# Reading the interface of a minibinder against a GreA/GreB domain

The binder covers a two-part surface on its target, a transcription elongation factor GreA/GreB C-terminal domain-containing protein from the Parcubacteria group. One part is a helical face that mixes charged and nonpolar side chains. The other is a largely nonpolar patch formed mostly by strands and loops.

Target sequence: MDNLKKSVVSAVIVEIELMISTAEKERQKAIEESQYHKGAMESCYDTFKEEAQYLMAAQDLRIRDLSGTVSALKVLLSKPIIQKERIEPSALVEIEDADNGTRSTYLILSEGGGISCSIDGRSVFTISVTSPLARVLIGLRSGGDVELNVGTTKKYFTVVSVS

Starting binder, 90 residues: MLEKLVELLKNQDFEGFDELMEQYYMMAPNESAGRLLLESFAAHRLEARKKGEEDPEILKRQKKAVIKIVEKYFPDSDGKEKMIKFIEKH

Backbone model:
């Protein structure tokens, strides 16, 4: 349990560092695209520039968020892992979909949800504490049941394990 | 995930696009989910315009699909309306 959680945190850090590198490249591409459309028809120029500026800003925000998440995870990795009974930030949680029995593993973070990585063939996803899924999971223990509304669909889960 | 979303949108795989956005919506704050959604649309649009690969009927379907996701997952707010206006404009 302790070794698995440290392995998950390490794998997430590696994935985030790759995502930062990718975001930096995409940001540079957006800068270049903005310059490429210089001199186009007025209406085309306005639309292309707006799209490129949006992509640049989105990549800036992504880089800043991911960098903060990496820093927090490195601090977490440097400390002894304390096993928790209740789901809280930094918990590694396994849940089961009540309808199809599919198990999913989540690392709960203060920020940085939606990151996936693989550990020994096992998929792990990060979720943010403010995400819809984390909001219904926080405070639960193994055996807890949740209902989550996702768009027009209701999903039902059971907490399998918490560490 | 951005690259996969752009590919799904480009290929008009709107069911796949919806499924991937649903996953992300569950795991991330609304602001991050909204940013990713618009980023995927903007990236697709910029690439399509650059390559001259635009079909008005395909674009219409793509806009409708992206707006449907905004309507499905995001609460009514000024931010939601700005998202829809961005999609309609581009």
């Amino acid at each position: 349990m302790d070794n698995l959680k440290k392995s998950v945190v390490s794998a997430v850090i590696v994935e985030i560092e790759l995502m930062i590198s990718t975001a930096e490249k995409e940001r540079q591409k957006a800068i270049e695209e903005s310059q490429y459309h210089k001199g186009a028809m007025e209406s085309c120029y306005d639309t292309f520039k707006e799209e490129a500026q949006y992509l640049m800003a989105a990549q800036d925000l992504r880089i800043r968020d991911l960098s903060g998440t990496v820093s927090a995870l490195k601090v977490l990795l440097s400390k002894p892992i304390i096993q928790k009974e209740r789901i809280e930030p930094s918990a590694l949680v396994e849940i089961e979909d009540a309808d199809n029995g599919t198990r999913s593993t989540y690392l709960i973070l203060s920020e940085g949800g939606g990151i996936s990585c693989s550990i020994d063939g096992r998929s792990v996803f990060t979720i943010s504490v403010t995400s819809p899924l984390a909001r219904v999971l926080i405070g639960l223990r193994s055996g807890g049941d949740v209902e989550l509304n996702v768009g027009t669909t209701k999903k039902y889960f059971t907490v399998v394990s918490v560490s | 995930m951005l690259e996969k979303l752009v590919e799904l949108l480009k290929n008009q795989d709107f069911e796949g696009f919806d499924e991937l956005m649903e996953q992300y919506y569950m795991m991330a704050p609304n602001e991050s989910a909204g940013r990713l959604l618009l980023e995927s649309f903007a990236a697709h649009r910029l690439e399509a315009r650059k390559k001259g690969e635009e079909d008005p009927e395909i674009l219409k379907r793509q806009k409708k699909a992206v707006i449907k996701i905004v309507e499905k997952y995001f609460p009514d707010s000024d931010g939601k309306e700005k998202m829809i206006k961005f999609i309609e404009k581009h």

All structures and effects on binding described here come from computation, not experiment. Each step makes one swap in the parent sequence, the best design so far, and is judged against it.

## 1. K50E

Which better describes the K50E variant: a stronger binder than the parent sequence, or a weaker one?

Result: Neither; it is predicted to bind equivalently.

The binder's K50, in helix 3, forms a salt bridge with target E33. Glutamate replaces that attraction with like charges side by side. Small contact gains by binder E22 and Y25 may offset the cost, but the swap is not kept.

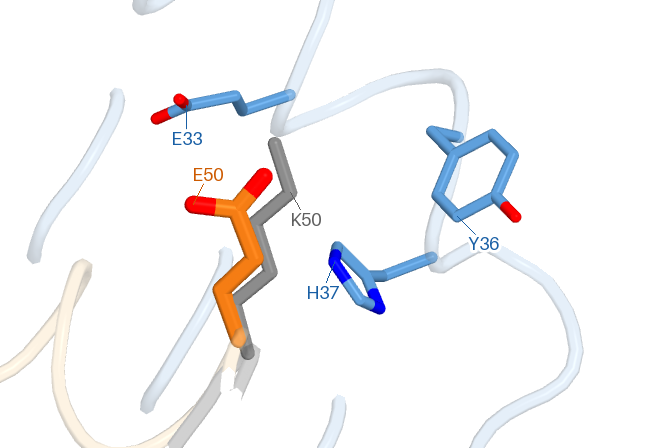
K50E near target E33, Y36 and H37, with the old side chain gray, the new one orange and target residues blue, as in all close-ups. In every panel, a dashed line is a polar contact in that particular model; the discussion ignores those that don't recur across predictions.

## 2. E39I

Is binding impaired by E39I?

Result: No, it is preserved in the model.

Binder E39, also in helix 3, lies against target L55 and A58, hydrogen-bonds to Q59 and pairs with R62. Isoleucine gives up the polar bonds but touches L55, A58 and Q59, while binder R45 gains a salt bridge to target E51. The changes may balance, and the parent sequence stays.

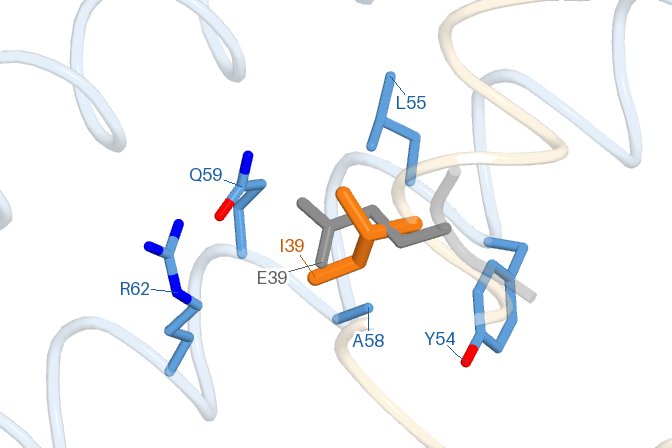
E39I with target Y54, L55, A58, Q59 and R62.

## 3. N30E

Would N30E help or hurt the interaction with the target?

Result: It is predicted to help.

Neither asparagine nor glutamate makes steady target contact from this position at the start of the binder's helix 3, so contacts do not explain the gain. A negative charge often stabilizes a helix's first turn, which is one possible reason. N30E is carried forward.

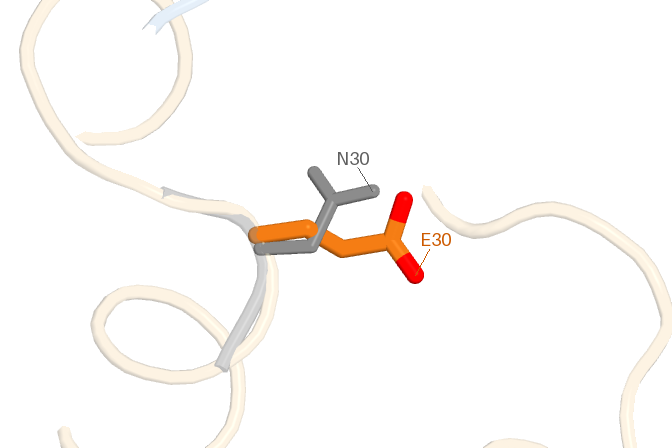
N30E, with no target residue close enough to be drawn.

## 4. A42I

If we introduce A42I, should we expect the binder to improve?

Result: Yes, improvement is expected.

From the middle of helix 3, the binder's small A42 reaches only target L55. Isoleucine keeps that contact and extends to target E51. Its larger nonpolar side chain probably fills space that alanine leaves open. A42I joins N30E in the parent sequence.

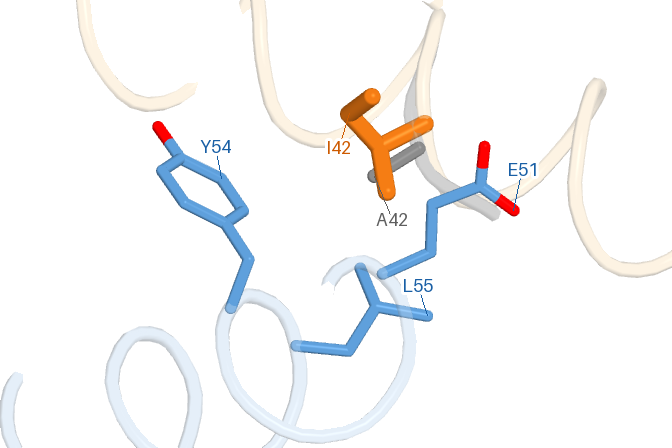
A42I with target E51, Y54 and L55.

## 5. K50Y

Does K50Y reduce the binder's affinity for the target?

Result: No, predicted affinity stays about the same.

In this parent sequence, binder K50 pairs with target E33 but also sits near the positive K29 of the target. Tyrosine removes both the attraction and the repulsion, and rests against target E33 and Y36. That looks like an even trade, and lysine stays.

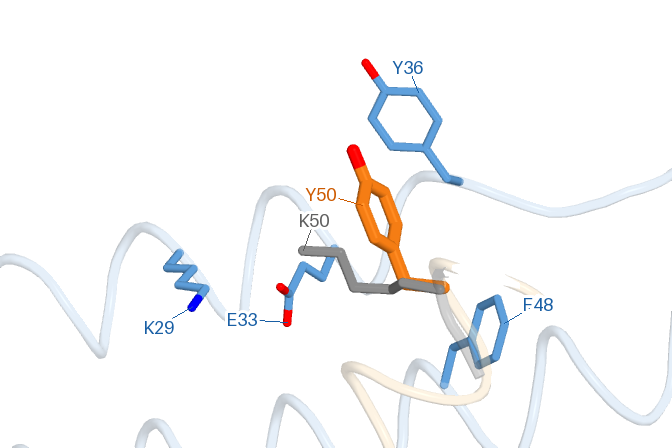
K50Y with target K29, E33, Y36 and F48.

## 6. E39L

What does E39L do to binding?

Result: It greatly weakens predicted binding.

Leucine touches target L55 and A58 but loses the glutamate's bonds to Q59 and R62. Elsewhere, binder A43 loses contact with target L55, and binder M26 with target K155. Isoleucine gave up the same polar bonds harmlessly in step 2, so their loss alone is an incomplete explanation. Side-chain shape may matter, as may the changed parent sequence, which now has I42 nearby. E39 is retained.

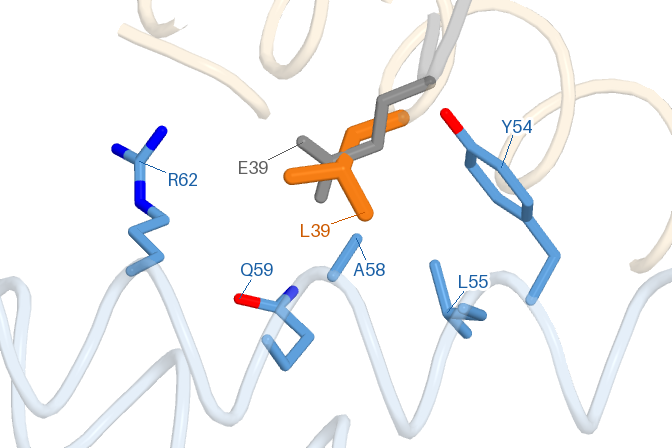
E39L with target Y54, L55, A58, Q59 and R62.

## 7. L38F

Is the L38F variant a stronger binder than the parent sequence, or a weaker one?

Result: A weaker one, by prediction.

Both leucine and phenylalanine lean on target Y54 from the binder's helix 3. With the larger ring present, however, binder F86 loses its own contact with Y54, and binder A43 loses target L55. The extra bulk may crowd an already fitted cluster, so leucine stays.

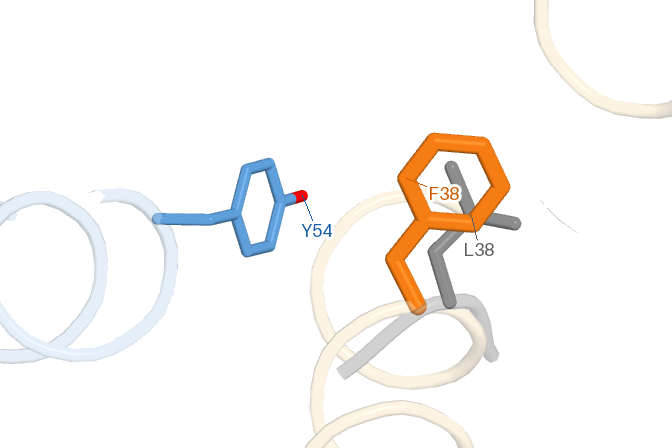
L38F with target Y54.

## 8. L36M

Does L36M impair binding?

Result: Not at all; modelled binding is enhanced.

This helix 3 position of the binder only grazes target R62, before and after the swap, and no other contact changes. Flexible methionine might settle better within the binder, but the contacts offer no explanation. L36M is carried forward alongside N30E and A42I.

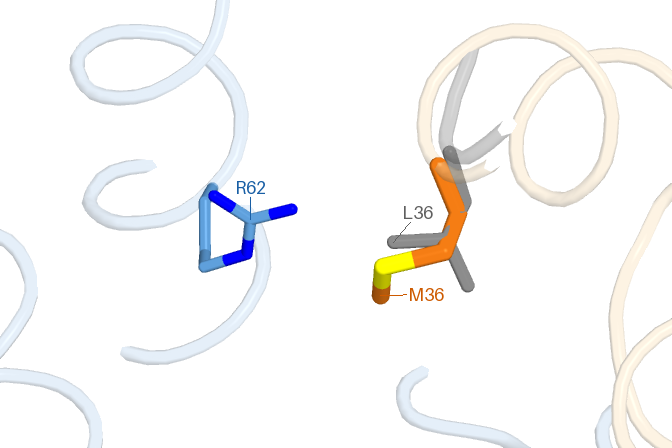
L36M with target R62.

## 9. L46Y

Would L46Y help the interaction or hurt it?

Result: The prediction is that it hurts.

Binder L46, in helix 3, nestles among target E33, F48 and A52. Tyrosine keeps these partners, reaches H37 and L55, and hydrogen-bonds to E33 and H37. Farther along the helix, though, binder R35 loses target A58 and binder E39 loses its bond to target Q59. The ring may shift the helix, spoiling the wider fit despite its local gains. The swap is dropped.

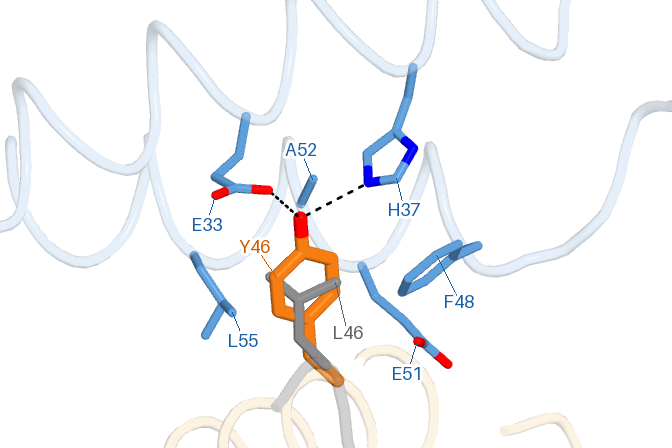
L46Y with target E33, H37, F48, E51, A52 and L55.

## 10. Y24I

Should we expect Y24I to improve the binder?

Result: No, expect a decline.

Binder Y24, in helix 2, lies against target G114. Glycine has no side chain, so a flat ring can approach its backbone closely. The shorter isoleucine makes no steady target contact, and binder M27 loses G114 too, suggesting that this edge of the interface loosens. Tyrosine stays.

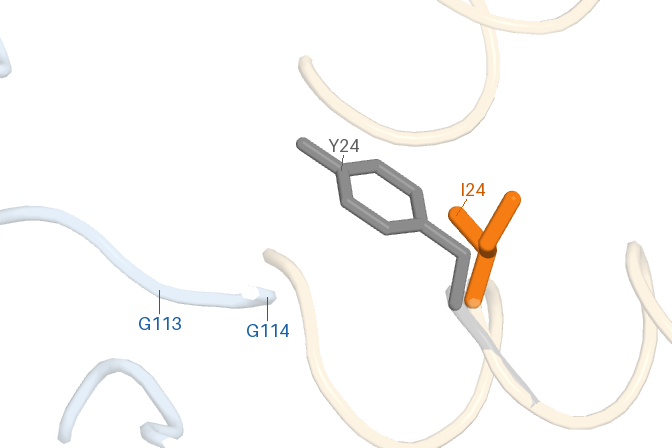
Y24I with target G113 and G114.

## 11. K50E

In the current parent sequence, does K50E reduce affinity for the target?

Result: Yes, it reduces the computed affinity.

The binder again trades its salt bridge to target E33 for a like-charge encounter. A new hydrogen bond to target H37 apparently fails to compensate. The same swap was neutral in step 1, before N30E, A42I and L36M, so its effect seems to depend on the surrounding design. It is not kept.

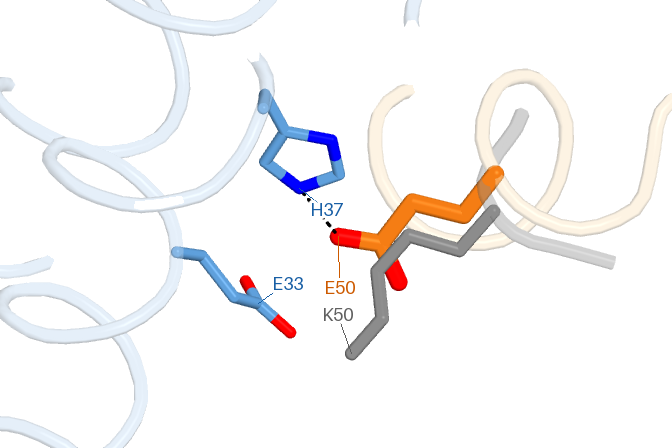
K50E with target E33 and H37.

## 12. R35Q

What effect does R35Q have on binding?

Result: It is predicted to weaken binding.

Binder R35, early in helix 3, lays its long side chain across target A58 and L61 and forms a salt bridge with D65. Shorter, neutral glutamine only brushes this area. Reach and charge probably both matter, though this swap cannot separate them. Arginine remains.

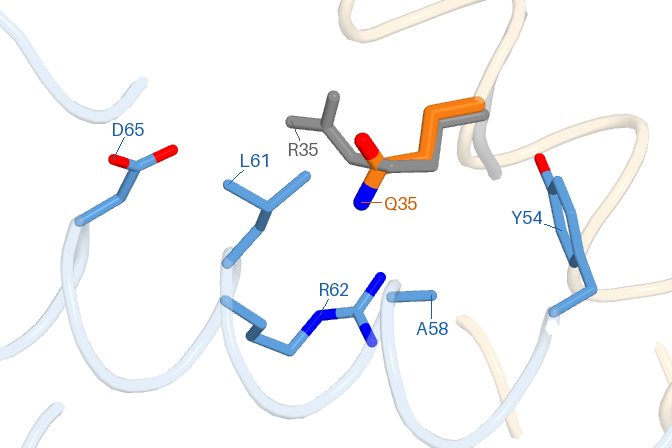
R35Q with target Y54, A58, L61, R62 and D65.

## 13. H90N

Compared with the parent sequence, does the H90N variant bind more strongly or more weakly?

Result: More weakly, in the model.

H90, the binder's C-terminal residue, sits against target E50 and E51 and hydrogen-bonds to E51. Asparagine makes only glancing contact, and binder F86 also loses target Y54. The histidine may help hold the end of the binder in place, and it stays.

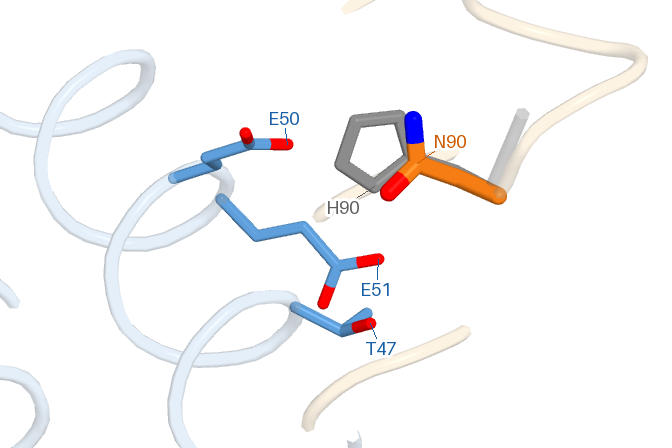
H90N with target T47, E50 and E51.

## 14. K50L

Is binding impaired by K50L?

Result: Yes, predicted binding is impaired.

Leucine touches target E33 and F48 but cannot form a salt bridge. Binder I42 also loses target Y54, and binder R49 no longer rests against target T47 and E51. Since tyrosine was tolerated earlier, charge seems only part of the story, and these neighboring losses may contribute. Lysine is retained.

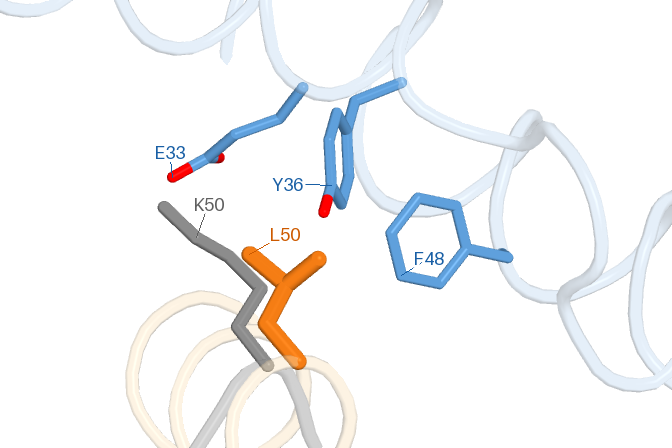
K50L with target E33, Y36 and F48.

## 15. H90Q

Would H90Q help or hurt the interaction?

Result: It is expected to hurt.

Glutamine at the binder's C-terminus still reaches target E51, but loses the hydrogen bond and the contact with target E50. Neither amide side chain reproduces the histidine's interactions, suggesting that its ring suits this acidic spot better. The swap is not kept.

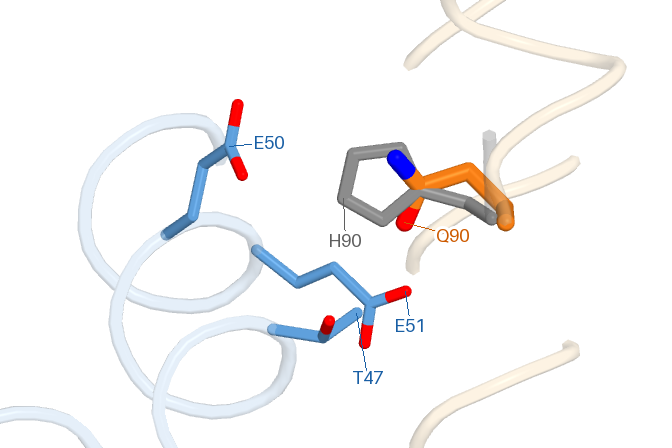
H90Q with target T47, E50 and E51.

## The resulting design

The best design is the one from step 8, carrying N30E + A42I + L36M. It is predicted to bind far better than the start, with a confidently modelled interface.

Final sequence: MLEKLVELLKNQDFEGFDELMEQYYMMAPEESAGRMLLESFIAHRLEARKKGEEDPEILKRQKKAVIKIVEKYFPDSDGKEKMIKFIEKH

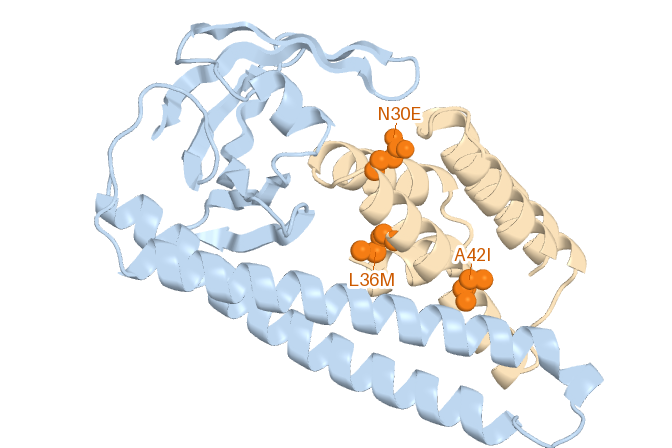
The whole final complex, with the target pale blue, the binder pale orange and the side chains that differ from the start as orange spheres.

## What this target wants from a binder

On the target's helical face, the predictions favor medium-sized nonpolar side chains: binder L38 against Y54, I42 against E51, Y54 and L55, and L46 against F48 and A52. Enlarging the alanine at 42 helps, whereas aromatic rings at 38 or 46 are best avoided.

Around that center, they favor complementary polar partners: binder R35 for target D65, E39 for Q59 and R62, K50 for E33, and H90 for E50 and E51. Avoid glutamine at 35, amides at 90 and especially leucine at 39. Glutamate and leucine at 50 are also disfavored in the improved design, although positions 39 and 50 tolerate some swaps in earlier parent sequences.

On the strand-and-loop patch, they favor tyrosine over isoleucine at binder position 24, against target G114. Binder M26 and M27 add nonpolar contacts and backbone hydrogen bonds to target S128, S131 and L133, but no step tests them.

Finally, the predictions favor binder E30 and M36, which have little or no target contact, so positions just outside the interface also deserve attention.